# Antibody Fv against a Caulobacteraceae helix-turn-helix regulator

The target is a helix-turn-helix transcriptional regulator from Caulobacteraceae, possibly one domain of the full protein. The site spans neighbouring helices and their adjoining loops.

Target sequence: MKEHDKESTPNRLDVALGLRIRQRRKSLGVSQTALADAIGLTFQQIQKYERGFNRVSFSRLVDIAHALDCRVVDLIGDLDDASIPSPLFRQNTAHLRESGAPELLAAYSAAPPALRRVILKLVLEIAKDQQARQSDEDLAGEDERIAS

Starting Fv: VH: DVQLQESGPSLVKPSQTLSLTCSVTGDSITYINWSWIRKFPGNRLEYMGYVNMHEESKYNPSLKSRISITRDTSKNQYYLDLNSVTTEDTATYYCANMMRYYWGQGTLVTVSA VL: DIVLTQSPATLSVTPGNSVSLSCRASQSVEDDLHWYQQKSHESPRLLIKFASQSASGIPSRFSGSGSGTDFTLSINSVETEDFGMYFCQQDHQRPITFGGGTKLEIK

The two are predicted to dock like this:
């Protein structure tokens, strides 16, 4: 027989977030009372957050992240998974990590508008040509089927 | 690299107010609680209180009617005011952060006539 | 207030020997018990947090154990630089309190 569900069936995402808060707090050697004091709560409220029994509002999560010397994203982790369509935001910012990408953007932004259009046109033509070459290589590979 | 530096008088007369400043460099004081701790002759440490990110303060009950801890984030400083001091308040005063374990060098304050 | 009682008050040791310092809490502090070293004219230095977690940069000869009410700081093969005062501190419950300290001195 299960205990009554009211207090013992917290949302799975709230439990996961609470665990991440607890892990970060303990890695810094911060007690529940110390965290509570920093953000103006009781240690019982912190305890309930860490166990997932209370929802953490976004403003409260920001306070917690600041108190634990990390960012909100560090606490949330990657809660989207493969069953969710590819996140466009993540794709759009992945290119910024490529070597030279920040410098390219800075130079582009500094260029006069007419030159920006020329630069963009050149880059798009290079990308289009690269795409055509990849398609040609795929077709050539399809024609070669001899096993070694 | 975070540094905490206490400043204020080293000698205070009985019945006066002891006022100390903690200047913090290398990090902002905005986001966590910041504390004052004192060490008496004979090596007894006493936690005095803190001010937190919402400018709320809590004090050791032994001091609550005499103590005020405040902050000024624009100067990255926080302050101790201890009213109506007696010779029993002679101690080394530390500013400290008990969440990140930063300590100032300490300043000896002597209360004597 | 939670009272932390440290024993012994003074501990004399020959360098190279090992020692244990005791801290007893008047009520359970779970594992919210931390150990500091303080040498003359210096500020306290965190050694151990959460009863047993070594702080960053602390020599491995320092270790902590215990939970609830009884805690121990162990120093294996004491070095001359280890002499000074040792304090336990709890932040399980307001207000934060410290033990009375153990002075570690050369025999």
């Amino acid at each position: 027989m299960k205990e009554h569900d009211k207090e013992s069936t917290p949302n799975r995402l709230d439990v996961a977030l609470g665990l991440r808060i607890r892990q970060r707090r303990k890695s810094l050697g911060v007690s529940q009372t110390a965290l509570a004091d920093a953000i103006g709560l009781t240690f019982q409220q912190i305890q309930k957050y860490e166990r997932g029994f209370n929802r953490v509002s976004f403003s409260r999560l920001v306070d917690i992240a600041h108190a634990l010397d990390c960012r909100v994203v560090d606490l949330i982790g990657d809660l989207d998974d493969a069953s969710i369509p590819s996140p466009l935001f993540r794709q759009n910012t992945a290119h910024l990590r490529e070597s030279g990408a920040p410098e390219l953007l800075a130079a582009y932004s500094a260029a006069p508008p007419a030159l920006r259009r020329v630069i963009l046109k050149l880059v798009l033509e290079i990308a289009k040509d690269q795409q055509a070459r990849q398609s040609d290589e795929d077709l050539a590979g399809e024609d070669e089927r001899i096993a070694s | 690299d975070v540094q905490l530096q206490e400043s204020g008088p080293s000698l205070v007369k009985p019945s006066q107010t002891l006022s100390l400043t903690c200047s913090v460099t290398g990090d902002s004081i905005t986001y966590i609680n910041w504390s004052w701790i004192r060490k008496f002759p004979g090596n007894r440490l006493e936690y005095m209180g803190y001010v937190n990110m919402h400018e709320e303060s809590k004090y050791n009950p032994s001091l609550k009617s005499r103590i005020s801890i405040t902050r000024d984030t624009s100067k990255n400083q926080y302050y101790l005011d201890l009213n109506s001091v007696t010779t029993e308040d002679t101690a080394t005063y530390y500013c400290a952060n008990m969440m990140r374990y930063y300590w100032g060098q300490g300043t000896l304050v002597t209360v004597s006539a | 207030d939670i009272v932390l009682t440290q024993s012994p008050a003074t501990l004399s040791v020959t360098p190279g020997n090992s020692v244990s310092l005791s801290c007893r809490a008047s009520q359970s502090v779970e594992d919210d018990l931390h150990w500091y070293q303080q040498k003359s004219h210096e500020s306290p230095r965190l050694l151990i947090k959460f009863a047993s977690q070594s702080a960053s940069g602390i020599p491995s000869r320092f270790s902590g154990s215990g939970s609830g009410t009884d805690f121990t700081l162990s120093i294996n093969s004491v070095e001359t630089e280890d002499f000074g005062m040792y304090f336990c501190q709890q932040d399980h419950q307001r207000p934060i309190t410290f033990g009375g300290g153990t002075k570690l001195e050369i025999k």

All structures here are predictions, and every statement about binding is computed from them rather than measured. Binder residues carry HC (heavy chain) or LC (light chain); residues without a prefix belong to the target. Numbering is sequential along each chain.

## The loop around Ser31 and the CDR-H3 contacts

The first variant is LC Asp31Tyr/Gln53Trp/Asp91Phe. Initially, LC Asp31 forms a salt bridge with Lys26, LC Gln53 grazes that lysine, and LC Asp91 hydrogen-bonds to Ser31 through both backbone and side chain. The combination is predicted to weaken binding. Neither LC Tyr31 nor LC Trp53 finds a lasting contact, LC Phe91 only rests against Ser31, and the LC His92 backbone bond to Thr33 disappears. Trading polar partners for bulky rings probably accounts for the loss, though no single substitution can be blamed.

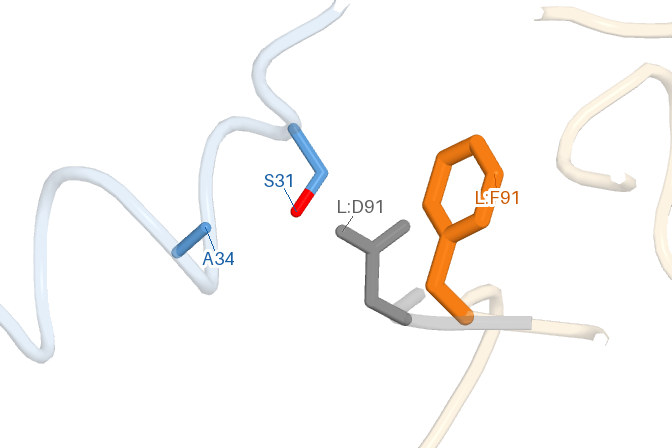
LC Asp91Phe beside Ser31 and Ala34, with the old side chain gray, the new one orange and target residues blue. Each close-up shows one of several predicted models, with close polar atoms joined by dashes; some don't hold up in repeat predictions, and the text doesn't count them.

HC Met99Leu/Arg100Gly alters CDR-H3, where the methionine lies against Val30, Ala38 and Ala67, and the arginine touches Asp69 and hydrogen-bonds to the backbone of His66 and Ala67. This variant is expected to be a far weaker binder. It cannot be placed reliably on the target, so there are no new contacts to interpret. Glycine plausibly removes an anchor at the helix end and loosens the loop, but its effect is not isolated.

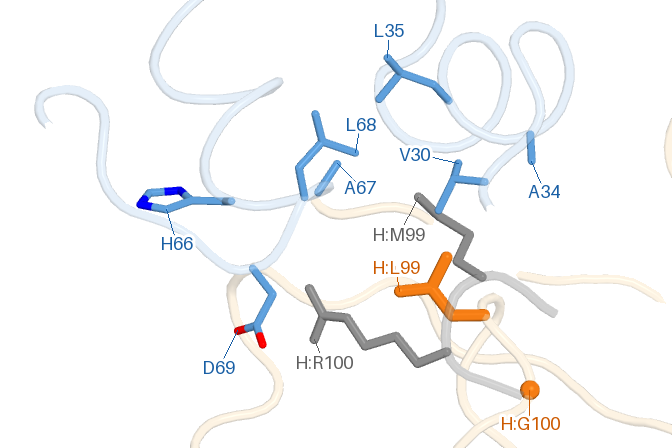
HC Met99Leu/Arg100Gly with target Val30, His66, Ala67 and Asp69.

In HC Glu56Tyr/LC Asp32His, the original glutamate skims Gly40 and the aspartate sits against Ser31. The modelled interface deteriorates. The tyrosine makes no steady contact, and although the histidine still meets Ser31, the Lys26 salt bridge, the LC Asp91 backbone bond to Ser31 and HC Tyr101 packing against Gly29 are lost. The ring may be crowding its neighbours.

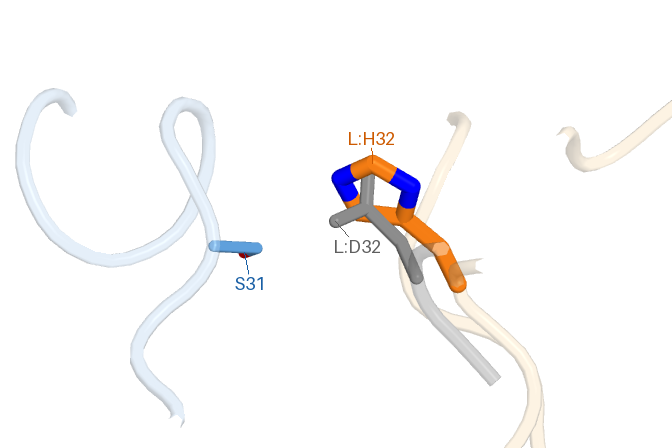
LC Asp32His next to target Ser31.

## CDR-H2 and the helix carrying Asp37 and Ala38

HC Met53Phe replaces a residue that contacts Ala38, Ile39, Asp63 and Ala67 and shares a backbone hydrogen bond with Ala38. The substitution is predicted to weaken binding. Phenylalanine keeps only Ile39 and Asp63, suggesting that a rigid ring fits between these helices less well than flexible methionine.

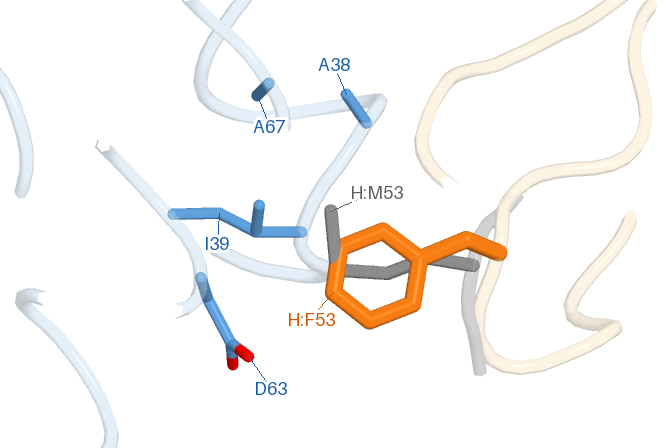
HC Met53Phe among target Ala38, Ile39, Asp63 and Ala67.

Next comes HC Tyr50Val/LC Asp32Ser/LC Lys49Met. The tyrosine hydrogen-bonds to Asp37, the aspartate touches Ser31, and the framework lysine lies along Leu28 and Gly29 while bonding to the Ser27 backbone. Predicted binding is about the same, so the starting design remains the running best. Valine and serine hardly reach the target, and methionine keeps the packing without the bond. New contacts from LC Asp91 to Ser31 and LC Arg94 to Thr33 may compensate.

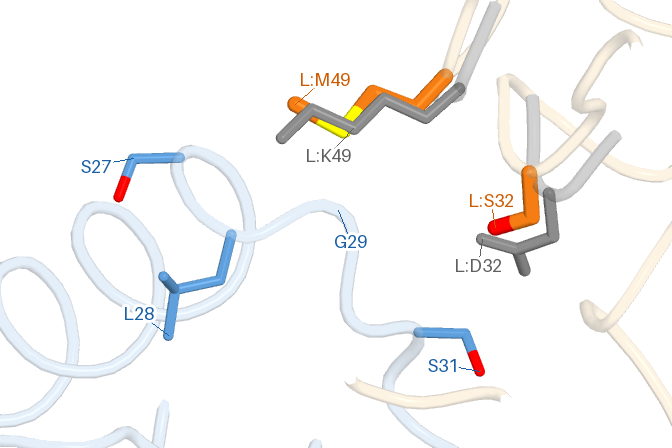
LC Asp32Ser/Lys49Met with target Ser27, Leu28, Gly29 and Ser31.

HC Tyr50His/Asn52Ala changes two hydrogen-bond partners of Asp37: the tyrosine bonds to its side chain and the asparagine to its backbone. The result is expected to be a weaker binder. Histidine still touches Asp37 and alanine touches Ala38, but both bonds go, as does HC His54 packing against Ile39. A new contact between HC Met99 and Leu35 apparently cannot offset this.

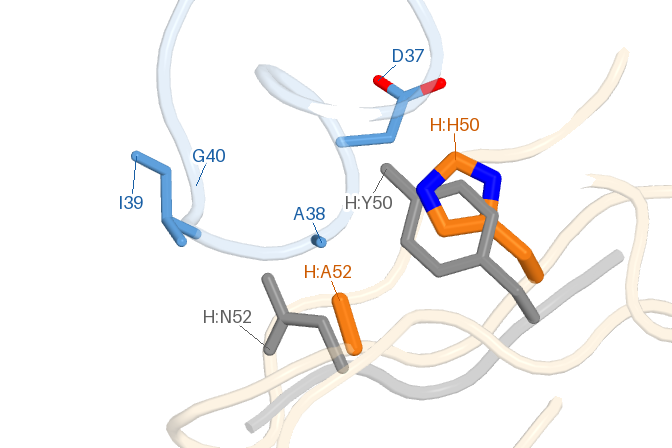
HC Tyr50His/Asn52Ala beside target Asp37, Ala38, Ile39 and Gly40.

HC Met53Leu/Tyr101Leu replaces the methionine between the helices and a tyrosine that touches Gly29 and bonds to its backbone. Here the modelled interface deteriorates. HC Leu53 retains only Ile39 and Asp63, HC Leu101 has no stable partner, and HC His54 slips off Ile39. The resemblance to the phenylalanine variant makes HC position 53 the likelier cause.

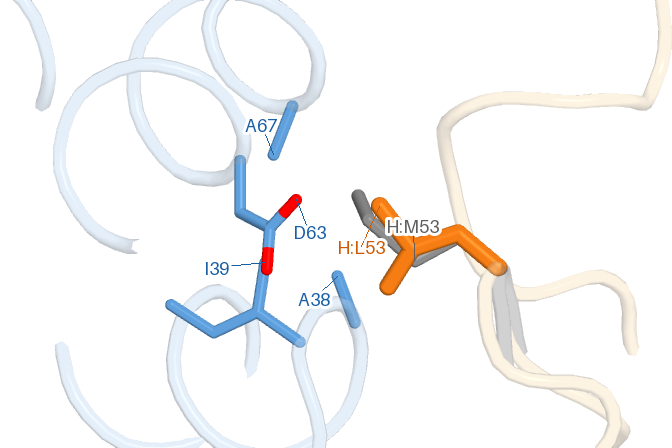
HC Met53Leu among target Ala38, Ile39, Asp63 and Ala67.

In neighbouring CDR-H1, HC Asn33Leu changes a residue that touches only Ala38. This is predicted to strengthen binding, and the variant becomes the running best. Leucine spreads across Ala34, Asp37 and Ala38, while HC Tyr101 stops packing against Gly29. The two alanines, about a helical turn apart, offer methyl groups that probably suit a hydrocarbon side chain better than a polar amide.

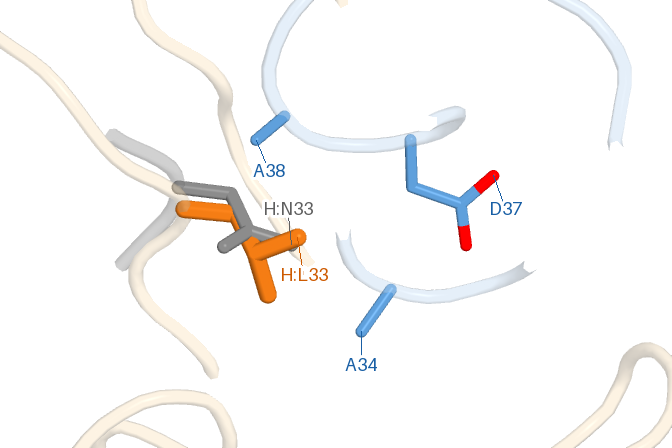
HC Asn33Leu against target Ala34, Asp37 and Ala38.

## Polar contacts around the helix

LC His92Tyr, made with HC Leu33 in place, alters a residue whose backbone bonds to Thr33. The modelled interface is essentially unchanged. Tyrosine makes the same bond, as is reasonable for a main-chain interaction.

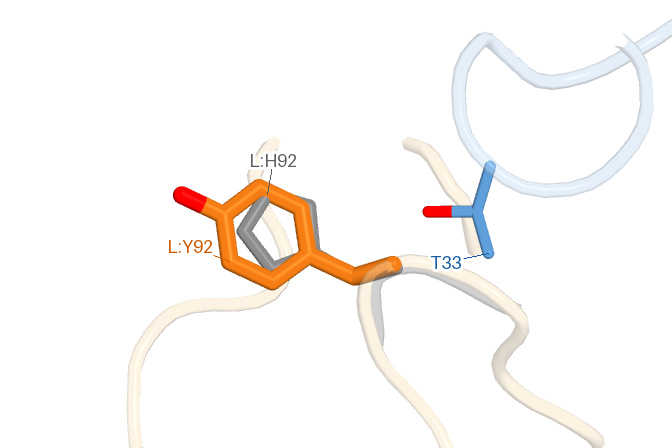
LC His92Tyr beside target Thr33.

HC Tyr101Val removes the tyrosine that still bonds to the Gly29 backbone. Expected binding holds level. Valine has no lasting contact, but HC Arg100 picks up His66 and Asp69 contacts and LC Lys49 bonds to Ser27, which may balance the loss.

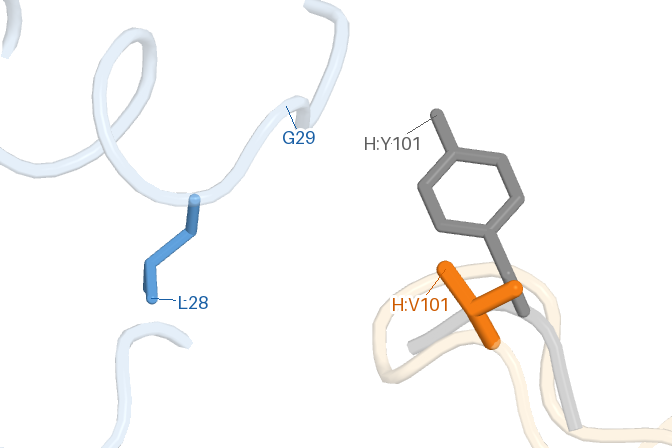
HC Tyr101Val near target Leu28 and Gly29.

HC Tyr101Leu/LC Arg94His changes the same tyrosine together with an arginine salt-bridged to Asp37. The variant is expected to bind about as well as the running best. Leucine loses Gly29, while histidine touches Thr33 and hydrogen-bonds to Asp37, apparently standing in for the salt bridge. The LC Asp91 backbone also gains a bond to Thr33.

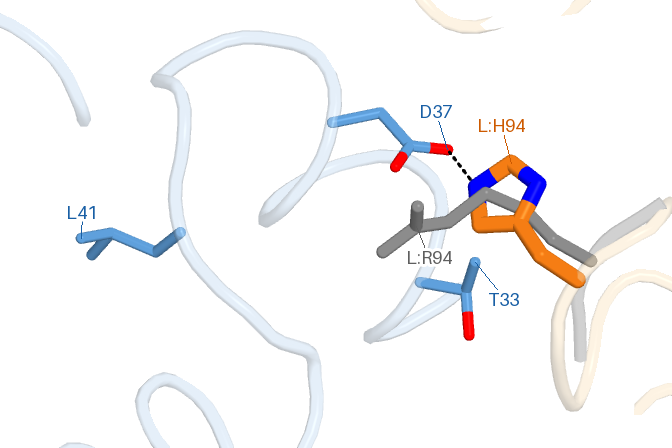
LC Arg94His with target Thr33, Asp37 and Leu41.

With LC Gln53Lys, the residue replaced only brushes Lys26. No appreciable change in binding is predicted. The new lysine bonds to the Ser27 backbone, but at the edge of the site such a bond may gain little over one to water.

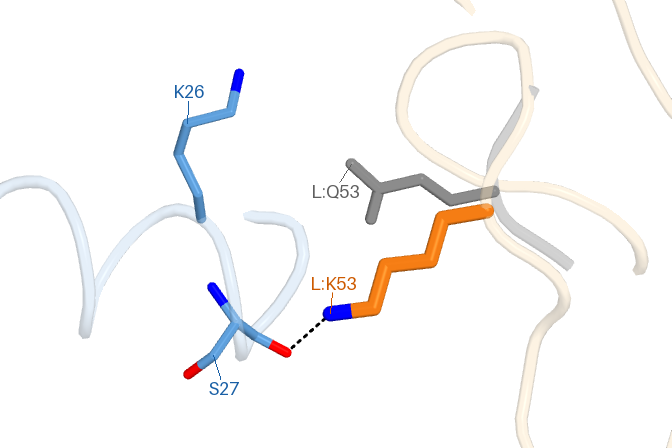
LC Gln53Lys near target Lys26 and Ser27.

HC Tyr50Ser takes away the ring that lies against Asp37 and hydrogen-bonds to it. Predicted binding stays level. Serine makes no steady contact and nothing replaces the lost ones, so the tyrosine seems to contribute less than its contacts suggest.

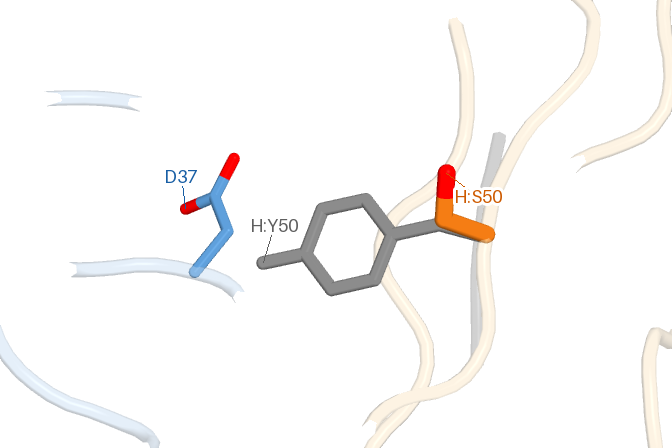
HC Tyr50Ser beside target Asp37.

HC Tyr31Val shortens a side chain resting on His66. The modelled interface neither improves nor deteriorates. Valine still reaches His66, which may be sufficient, although HC Met53 loses touch with Ala67. None of these neutral variants is carried forward.

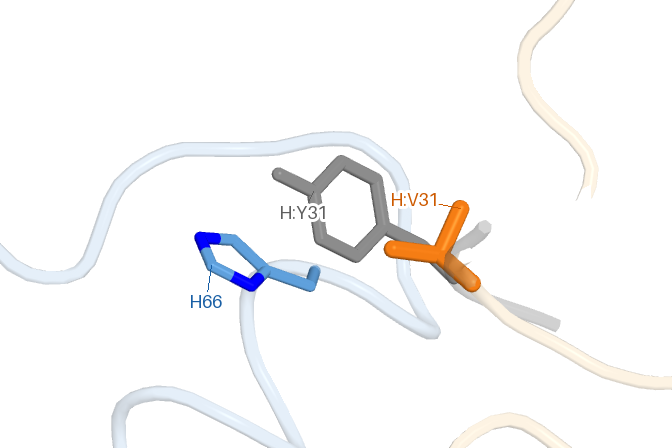
HC Tyr31Val beside target His66.

HC Asn52Ala, now alone, replaces the amide that bonds to the Asp37 backbone and touches Ala38. It is predicted to weaken binding. Alanine keeps the Ala38 contact but loses the bond; the HC Met53 backbone bond to Ala38 and HC His54 packing against Ile39 also vanish. The asparagine probably holds CDR-H2 against the helix end, which would also explain the earlier HC Tyr50His/Asn52Ala result.

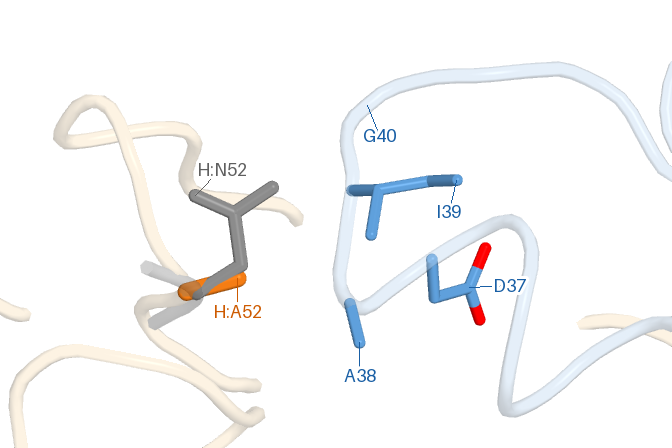
HC Asn52Ala with target Asp37, Ala38, Ile39 and Gly40.

## Contacts near Gly29, Thr33 and Ala67

HC Tyr101Arg/LC Gln93Arg replaces the tyrosine bonded to the Gly29 backbone and a glutamine that scarcely reaches Thr33. This variant is expected to be a stronger binder and becomes the running best. HC Arg101 preserves the Gly29 bond, LC Arg93 extends to Phe43, and LC Lys49 bonds to the Ser27 backbone. Arginine can lie favorably against an aromatic ring, so Phe43 is a plausible source of the gain, but the substitutions are not tested separately.

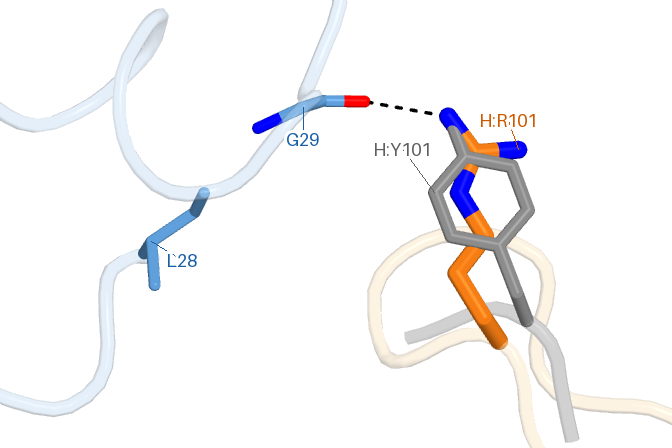
HC Tyr101Arg near target Leu28 and Gly29.

In HC Ile32Gly/HC Met99Leu/LC His34Asp, the original isoleucine touches Ala67, the methionine covers Val30, Ala34, Ala38 and Ala67, and the histidine grazes Gly29. The modelled interface improves, and all three substitutions are kept. Leucine covers the same nonpolar patch, glycine just reaches Ala38, and aspartate has no steady target contact.

Elsewhere, HC Tyr31 gains a hydrogen bond to His66, HC Arg100 meets Asp69 and LC Asp32 meets Ser31. Against that, HC Met53 loses its backbone bond and its Ala67 contact, and the Lys26 salt bridge opens. These mixed changes do not clearly explain the gain. Since HC Leu99 is accommodated here, HC Arg100Gly is the more likely cause of the earlier large loss.

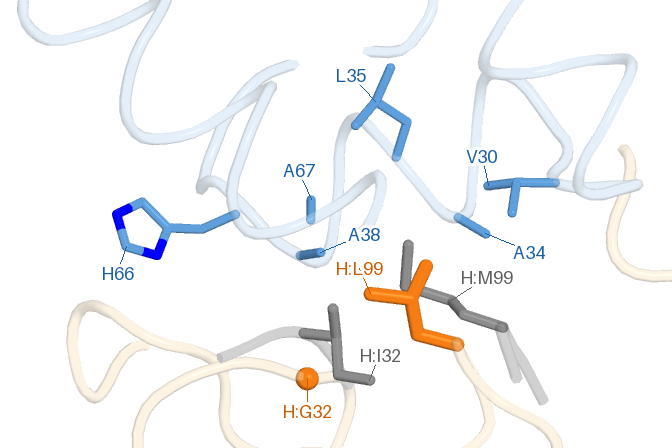
HC Ile32Gly/Met99Leu with target Val30, Ala34, Ala38, His66 and Ala67.

## The whole interface

The best design overall carries HC Ile32Gly/Asn33Leu/Met99Leu/Tyr101Arg and LC His34Asp/Gln93Arg. It is expected to be a far stronger binder than the starting Fv, and its interface is predicted with confidence.

Final Fv: VH: DVQLQESGPSLVKPSQTLSLTCSVTGDSITYGLWSWIRKFPGNRLEYMGYVNMHEESKYNPSLKSRISITRDTSKNQYYLDLNSVTTEDTATYYCANMLRRYWGQGTLVTVSA VL: DIVLTQSPATLSVTPGNSVSLSCRASQSVEDDLDWYQQKSHESPRLLIKFASQSASGIPSRFSGSGSGTDFTLSINSVETEDFGMYFCQQDHRRPITFGGGTKLEIK

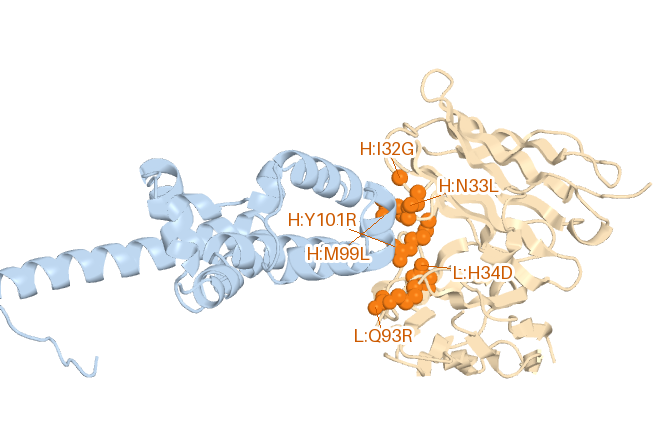
The final complex, with the target pale blue, the binder pale orange and side chains that differ from the start as orange spheres.

The predictions favor aliphatic side chains over the patch formed by Val30, Ala34, Ala38 and Ala67: leucine at HC 33, the only gain traced to a single substitution, and leucine or methionine at HC 99. They prefer flexible methionine at HC 53, which keeps the Ala38 contact that leucine and phenylalanine lose.

Around that patch, they favor hydrogen-bond partners for the target backbone, particularly HC Asn52 and probably HC Arg100, with LC Asp91 facing Ser31. Arginines at HC 101 and LC 93 are favored as a pair, reaching Gly29 and Phe43. HC 31, HC 50, LC 92 and LC 94 each tolerate some change. The predictions argue against trimming HC Asn52 and, less certainly because other substitutions came with them, against glycine at HC 100 or rings in place of the LC aspartates facing Lys26 and Ser31.